# Mutating a nanobody against a YlmC/YmxH family sporulation protein

The starting design is a 112-residue nanobody (VHH) that has no well-defined placement on its target, a YlmC/YmxH family sporulation protein from Alkalibaculum. All structures here are predicted, and every statement about binding comes from scoring their interfaces, not from measurement.

Target sequence: MRFGELRDREIINIETGEKLGTFGNCELDIDISTGQIISIIVIEGAGSFFSFLGKQEESKTVIPWENIKKIGKDTIMVCI

Starting nanobody: EVQLVESGGGLVQAGGSLRLSCVASGITLEDHFLAWYRQPPGNERDWVATIYREDTFYADSVKGRFTVSRDNAKNTLYLQMNSLEPEDTATYYCWDKEADIWGQGTLVTVSS

The two are predicted to dock like this:
Amino acid sequence: MRFGELRDREIINIETGEKLGTFGNCELDIDISTGQIISIIVIEGAGSFFSFLGKQEESKTVIPWENIKKIGKDTIMVCI
Amino acid sequence: EVQLVESGGGLVQAGGSLRLSCVASGITLEDHFLAWYRQPPGNERDWVATIYREDTFYADSVKGRFTVSRDNAKNTLYLQMNSLEPEDTATYYCWDKEADIWGQGTLVTVSS
């Protein structure tokens, strides 16, 4: 599976059902010495109208890579 | 008016199987985030399994033994429990996130 195929999948807290964001809108924290992915960084508030106009602080949720429990057909299910 | 009602609990010997049902009224379960939780005697409520659309997820302690499913025509959530162990003894609850409601629980007792 290619990375771009995950772009539209929803990132969901497996226990609570909270929708944390879409994979295509996340950043990756990568250890460049090993090539290992350390975490997925879900950015909330990015691209909002108020973000364009001013300094509204975006919230970031850091999800360690080991906390991804399953990549489903429509979802990426995580523990937080 | 809006309810989830669990059934199917009971006493079973270790190694046995049970199927729990969670029937919804007043809401439609299709496309909802649905989960099973359990509360062992004297302990906190623990997550067991989740179903959302076509994707299912399980706690490590039940993976390979339990199967969650949904029948949209009957508006019913199921939990098939196989290879039951005494540690599975608990009251089992279903939960619908969108409605934020719980059922009353159904007791499962697994004897050695």

Each candidate is built from and compared with the reference, meaning the best design so far. Mutations are always in the nanobody, whose residues are numbered sequentially along the chain, not by an antibody scheme.

## 1. Thr50→Leu and Phe57→Val

In CDR2, a small hydroxyl-bearing residue becomes hydrophobic and an aromatic one shrinks. With the reference unplaced, neither original residue has a known partner. Predicted affinity is essentially unchanged. The candidate also lacks a reliable pose, so the starting design remains the reference.

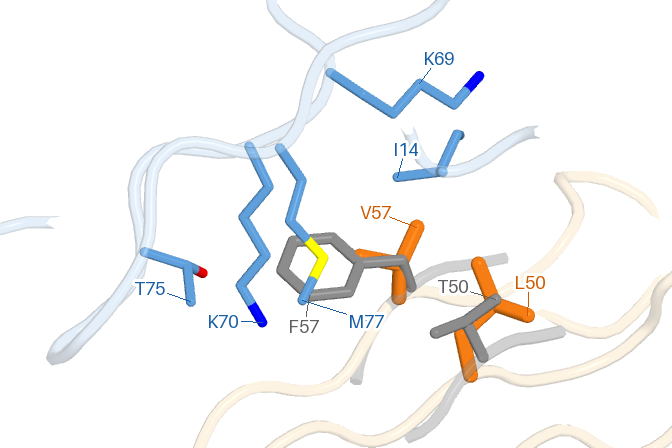
Thr50→Leu and Phe57→Val near target Ile14, Lys69, Lys70, Thr75 and Met77, with old side chains in gray, new ones in orange and target residues in blue. Each close-up shows one of several predicted models, with close polar atoms joined by dashes; some don't hold up in repeat predictions, and the text doesn't count them.

## 2. Thr50→Tyr and Glu54→Tyr

Two polar CDR2 residues without assigned contacts become tyrosines, removing a negative charge. This is predicted to leave binding about where it was. Tyrosine can both pack and hydrogen-bond, but the extra rings do not settle the nanobody on a site.

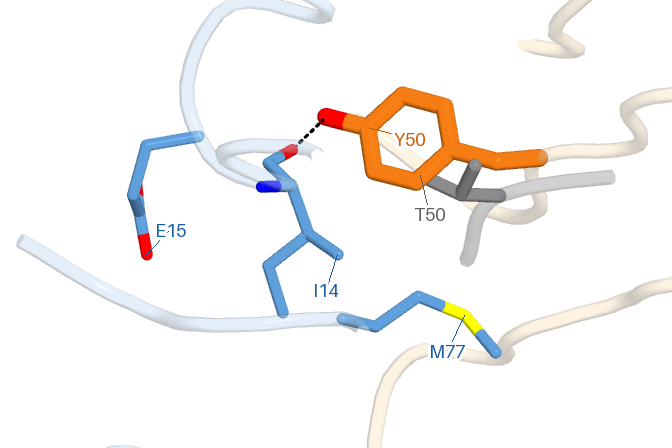
Thr50→Tyr with target Ile14, Glu15 and Met77.

## 3. Phe33→Ile and Arg53→Ile

Isoleucine replaces an aromatic residue in CDR1 and a positive one in CDR2, neither with an established contact. Predicted affinity holds roughly level, and the placement stays uncertain. Removing the arginine's charge is not enough to help, at least alongside Ile33.

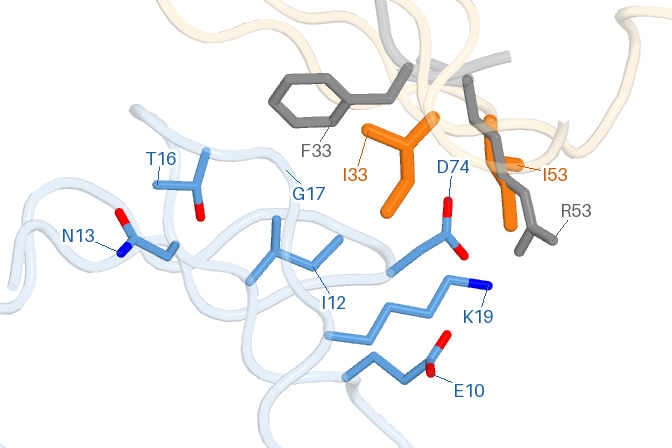
Phe33→Ile and Arg53→Ile with target Glu10, Ile12, Asn13, Thr16, Gly17, Lys19 and Asp74.

## 4. Phe33→Glu and Thr56→Trp

CDR1 trades a ring for an acid, while CDR2 gains a large indole. The original residues again have no known partners. No real shift in predicted affinity follows, and there is still no dependable interface to interpret.

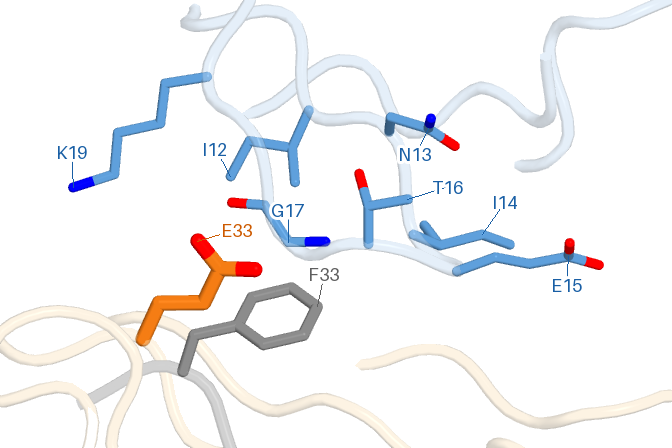
Phe33→Glu beside target Ile12 through Gly17 and Lys19.

## 5. Thr50→Tyr and Phe57→Gln

Tyr50 returns, now paired with a polar amide in place of Phe57 in the still unplaced CDR2. The pair is predicted to weaken binding. Since Tyr50 is also in the neutral candidate 2, suspicion falls on Gln57, but the partner mutations differ and no trustworthy pose offers an explanation.

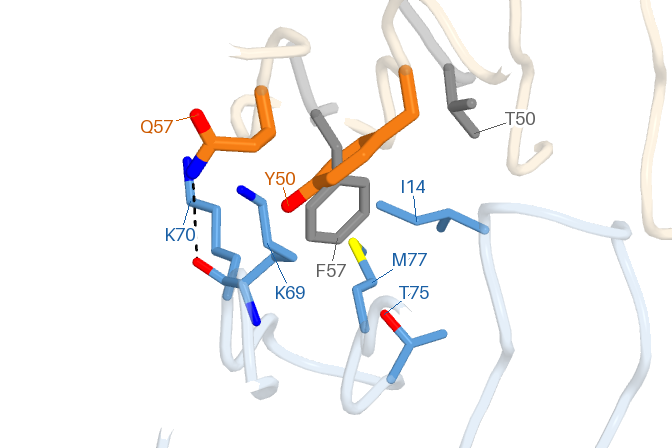
Thr50→Tyr and Phe57→Gln with target Ile14, Lys69, Lys70, Thr75 and Met77.

## 6. Phe57→Leu and Trp95→Tyr

Position 57 stays hydrophobic but loses its ring, and Trp95 in CDR3 becomes a smaller aromatic. Neither has defined contacts beforehand. Predicted affinity stays about the same, and the nanobody remains without a clear position.

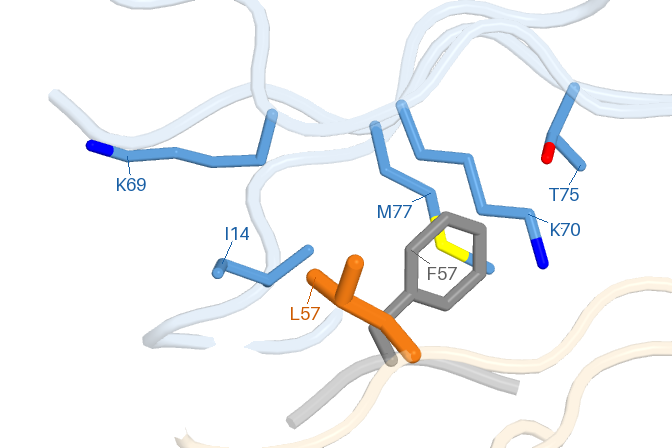
Phe57→Leu near target Ile14, Lys69, Lys70, Thr75 and Met77.

## 7. Phe57→Leu and Trp95→Leu

Here both of those unassigned aromatics become leucine. Binding is predicted to be much like that of the starting design, again with no settled pose. That does not make the rings dispensable, because a design without a defined interface may have little to lose.

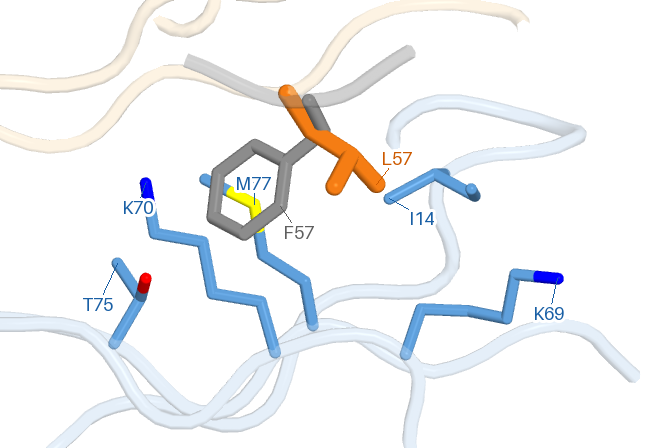
Phe57→Leu, from the double-leucine candidate, with target Ile14, Lys69, Lys70, Thr75 and Met77.

## 8. Arg53→Glu

A single mutation reverses the charge at CDR2 position 53, where the arginine has no identifiable partner. Predicted affinity increases sharply, and this candidate becomes the reference.

The nanobody now takes a defined position, with Glu53 near the target's Asp74. Like charges should repel, so that contact does not explain the gain. The target's nearby Lys73 may make the region more welcoming to an acid than to arginine, but that is only an inference.

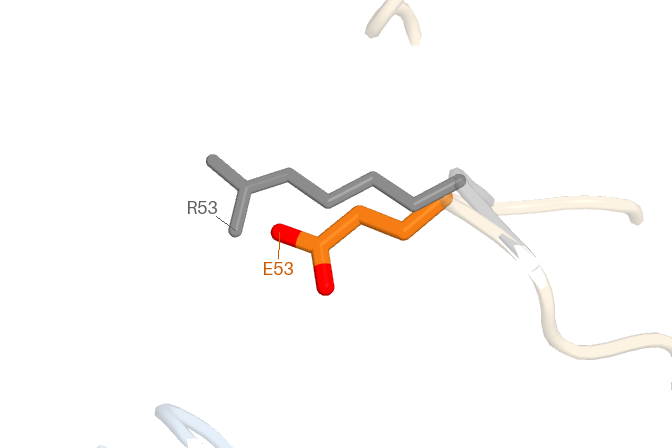
Arg53→Glu with the two designs superimposed and no target residue near enough to draw.

## 9. Tyr52→His and Lys97→Ser

In the reference, Tyr52 of CDR2 rests against the target's Met77, and Lys97 of CDR3 lies along the target's loop at Thr16 and Gly17. Replacing them with smaller polar residues is predicted to weaken binding greatly.

The defined pose disappears. Histidine is a less hydrophobic partner for methionine, and serine is probably too short to reach the loop, though either or both could be responsible.

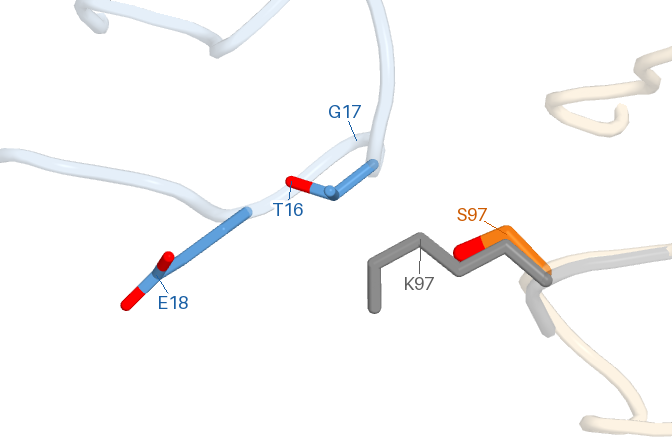
Lys97→Ser, with the designs superimposed, beside target Thr16, Gly17 and Glu18.

## 10. Asp31→Gly and Lys97→Arg

Asp31 in CDR1, which makes no consistent target contact, loses its side chain. Lys97, against the target's Thr16 and Gly17, keeps its charge but gains a guanidinium group. Predicted affinity increases, and both mutations are carried forward.

Arg97 contacts Gly17 and hydrogen-bonds to its backbone, while Gly31 stays clear of the target. The nanobody's Phe33 shifts from target Glu15 to Ile12, and framework Trp47 gains a hydrogen bond to the backbone of target Ile14. Arginine is well suited to bonding with exposed backbone, but Gly31 could also contribute through CDR1 flexibility or the removal of a charge.

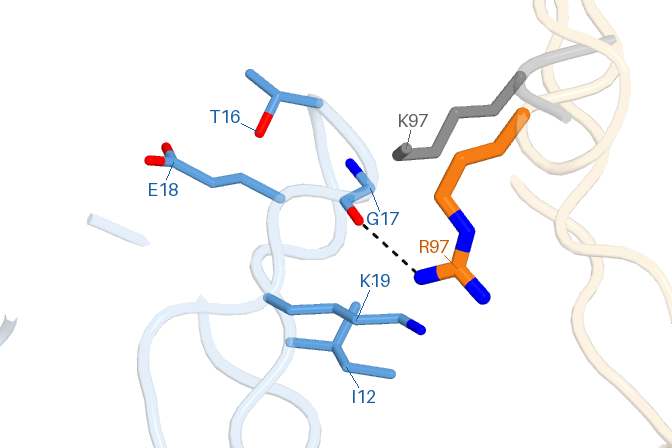
Lys97→Arg with target Ile12, Thr16, Gly17, Glu18 and Lys19.

## 11. Tyr52→Phe and Phe57→His

Tyr52, which now covers the target's Ile12, Thr75 and Met77, loses its hydroxyl. Phe57, which touches target Ile14, Lys69, Lys70 and Met77, becomes a smaller, more polar ring. Predicted affinity decreases steeply.

Phe52 keeps Thr75 and Met77 but not Ile12, and His57 retains only Ile14 and Lys69. Isoleucine, methionine and lysine stems form a largely nonpolar surface that histidine plausibly covers poorly, although the two mutations are not separated.

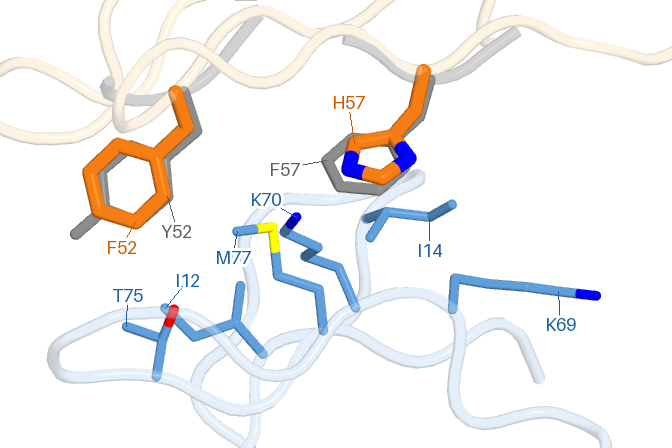
Tyr52→Phe and Phe57→His with target Ile12, Ile14, Lys69, Lys70, Thr75 and Met77.

## 12. Tyr52→Gln and Trp95→Ser

Two aromatics become polar: Tyr52 over the target's Ile12, Thr75 and Met77, and Trp95 against its Thr16. The result is a large decrease in predicted affinity.

Gln52 reaches only Met77, and Ser95 has no lasting contact. The nanobody's Phe33 also leaves Thr16, and Glu53 moves away from Asp74. Stripping packing surface from both CDR2 and CDR3 probably loosens the whole interface.

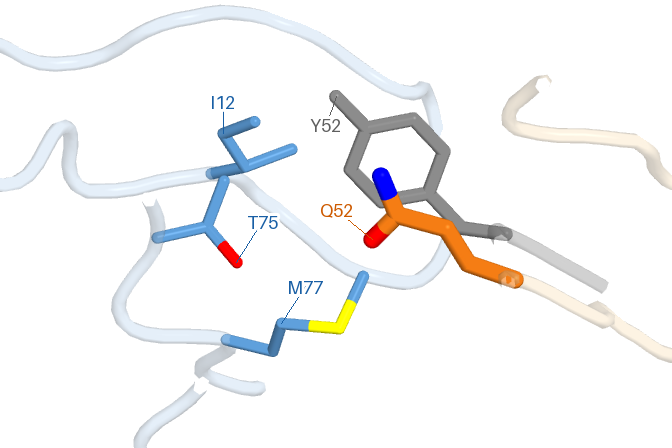
Tyr52→Gln with target Ile12, Thr75 and Met77.

## 13. Tyr52→Leu and Asp55→Thr

An aliphatic side chain replaces Tyr52 on the same target patch, and neutral threonine replaces CDR2's Asp55, which forms a salt bridge with target Lys70. Together they are predicted to strengthen binding, making this the reference.

Leu52 keeps Thr75 and Met77 but releases Ile12, and Thr55 still touches Lys70 without the salt bridge. Glu53 gains contact with target Gly72 and Lys73, including a hydrogen bond to the Lys73 backbone. Meanwhile Phe33 loses Thr16, Phe57 loses Lys70, and Trp47 loses its bond to Ile14. The pair may let CDR2 seat Glu53 more snugly, outweighing those losses, but neither mutation can be credited alone.

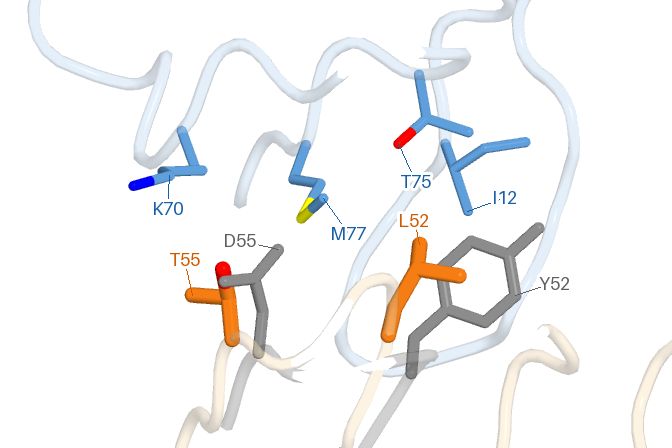
Tyr52→Leu and Asp55→Thr with target Ile12, Lys70, Thr75 and Met77.

## 14. Phe33→Arg and Glu53→Gly

Phe33 sits on the target's Ile12, Ile14 and Gly17. Glu53 lies against target Gly72 through Thr75 and Met77, hydrogen-bonding to the backbone of Lys73, Asp74 and Thr75 and to the Thr75 side chain. With arginine and glycine in their places, predicted affinity decreases drastically.

No reliable pose survives. A charge on the isoleucine patch and the removal of the glutamate side chain are both plausible causes.

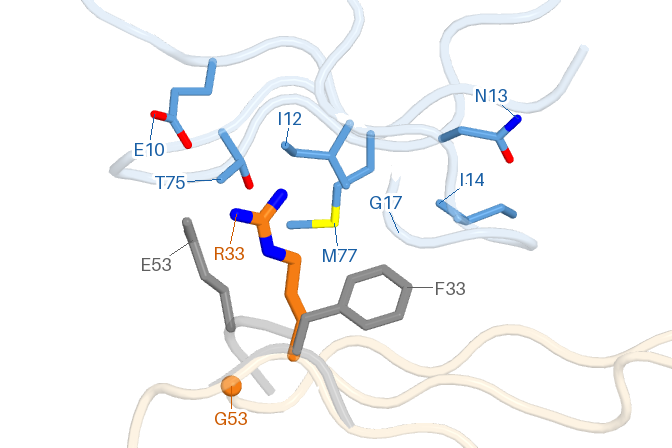
Phe33→Arg and Glu53→Gly, with the designs superimposed, near target Glu10, Ile12, Asn13, Ile14, Gly17, Thr75 and Met77.

## 15. Phe33→His and Glu53→Tyr

This time Phe33, on the target's isoleucines, becomes a polar ring, and the hydrogen-bonded Glu53 becomes a bulky aromatic. These mutations are predicted to weaken binding severely.

The placement is again uncertain. A tyrosine hydroxyl is unlikely to reproduce a carboxylate's hydrogen bonds, and histidine offers the isoleucines less nonpolar surface.

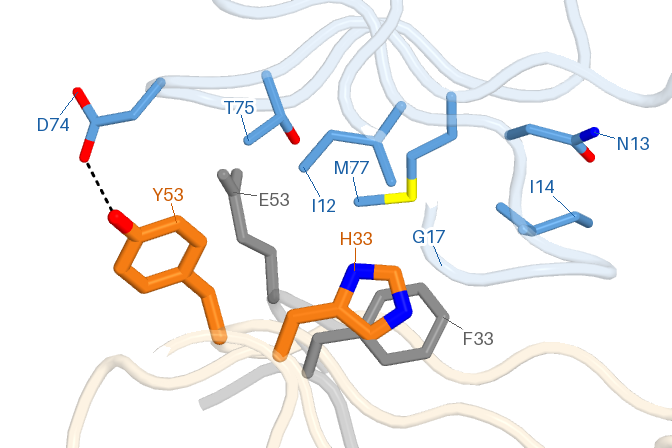
Phe33→His and Glu53→Tyr with target Ile12, Asn13, Ile14, Gly17, Asp74, Thr75 and Met77.

## 16. Glu53→Asp and Thr55→Asp

Glu53, bonded to the target's Lys73–Thr75 segment, is shortened by one methylene. Thr55, against target Lys70, reverts to aspartate. Predicted affinity decreases.

Asp55 restores the salt bridge, but Asp53 makes no stable target contact. Since the charge at 53 is preserved, this suggests that reach matters there, and that the salt bridge cannot compensate. Asp55 may itself share the blame by altering how CDR2 sits.

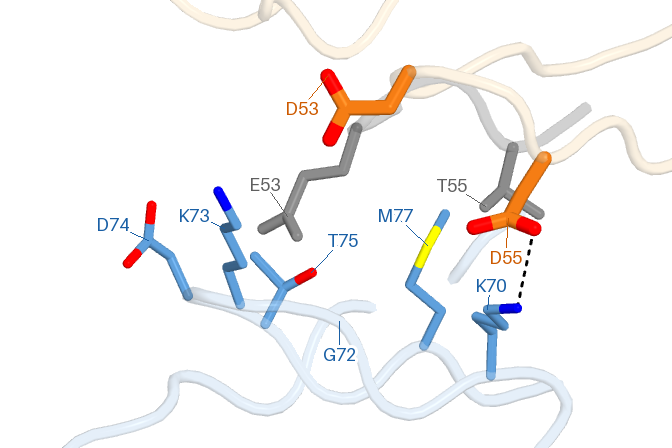
Glu53→Asp and Thr55→Asp with target Lys70, Gly72 through Thr75 and Met77.

## 17. Leu52→Pro and Glu53→Trp

Proline replaces Leu52, which touches the target's Thr75 and Met77, and tryptophan replaces Glu53 at the neighboring target loop. Binding is predicted to weaken substantially.

Pro52 keeps only Met77. Trp53 touches Gly72 and Met77 but makes none of the glutamate's hydrogen bonds, and a new bond from Thr55 to target Lys70 does not rescue the design. Bulk seems a poor substitute for polar fit, and proline may also distort CDR2.

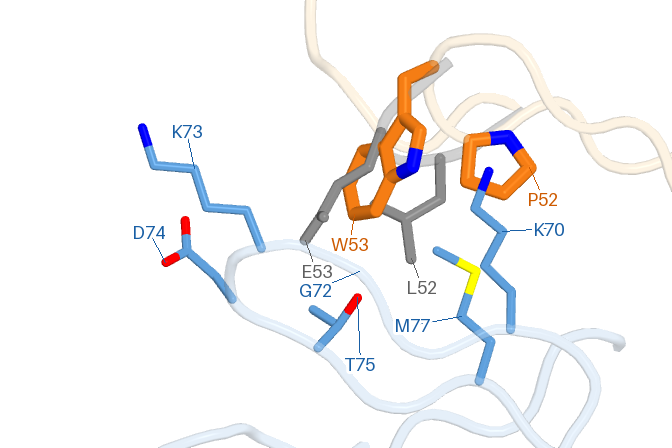
Leu52→Pro and Glu53→Trp with target Lys70, Gly72 through Thr75 and Met77.

## 18. Thr50→Ile

Thr50 in CDR2 hydrogen-bonds to the backbone of the target's Ile14. Isoleucine keeps its branched shape but is larger and has no hydroxyl. Predicted affinity decreases markedly, and the defined pose is lost.

This mutation stands alone, so position 50 clearly matters in the model, probably through the lost hydrogen bond, the added bulk or both. Leucine and tyrosine here likely looked harmless in candidates 1 and 2 because there was no settled interface to disrupt.

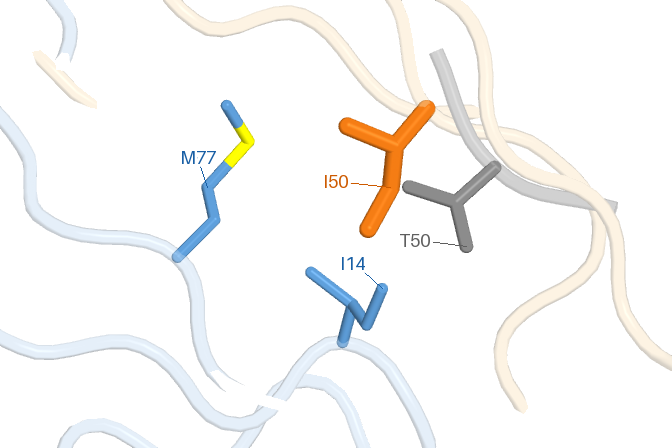
Thr50→Ile with target Ile14 and Met77.

## The resulting design and what the target favors

The best design overall is candidate 13, carrying Asp31→Gly, Tyr52→Leu, Arg53→Glu, Asp55→Thr and Lys97→Arg. Its predicted affinity is far above that of the start, and its interface is modelled with confidence.

Final nanobody: EVQLVESGGGLVQAGGSLRLSCVASGITLEGHFLAWYRQPPGNERDWVATILEETTFYADSVKGRFTVSRDNAKNTLYLQMNSLEPEDTATYYCWDREADIWGQGTLVTVSS

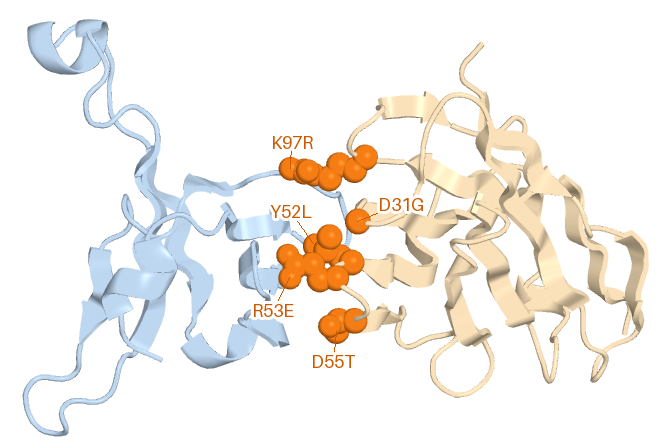
The whole final complex, with the target in pale blue, the nanobody in pale orange and side chains that differ from the start as orange spheres.

The predictions favor a binder that hydrogen-bonds to the backbone of two target loops. At the target's Lys73–Thr75 segment, that means glutamate at nanobody position 53, apparently for both its carboxylate and its length, despite the nearby Asp74. Along the target's Ile14–Gly17 loop, it means small, polar Thr50 bonding to Ile14, framework Tyr37 to Glu15, and long Arg97 to Gly17. Single mutations support positions 50 and 53; the other preferences rest on paired changes or modelled contacts.

Around those bonds, the models favor hydrophobic packing: Phe33 on target Ile12 and Ile14, Trp47 on Ile14 and Glu15, Leu52 on Thr75 and Met77, Phe57 on Ile14, Lys69 and Met77, and Trp95 on Thr16 and Gly17. Neutral Thr55 suffices beside target Lys70.

The predictions argue against more polar replacements at 33, 52, 57 and 95, proline at 52, serine at 97, isoleucine at 50, and shorter, aromatic or positive residues at 53. They also disfavor trading the hydrogen bonds of Glu53 for a salt bridge to Lys70.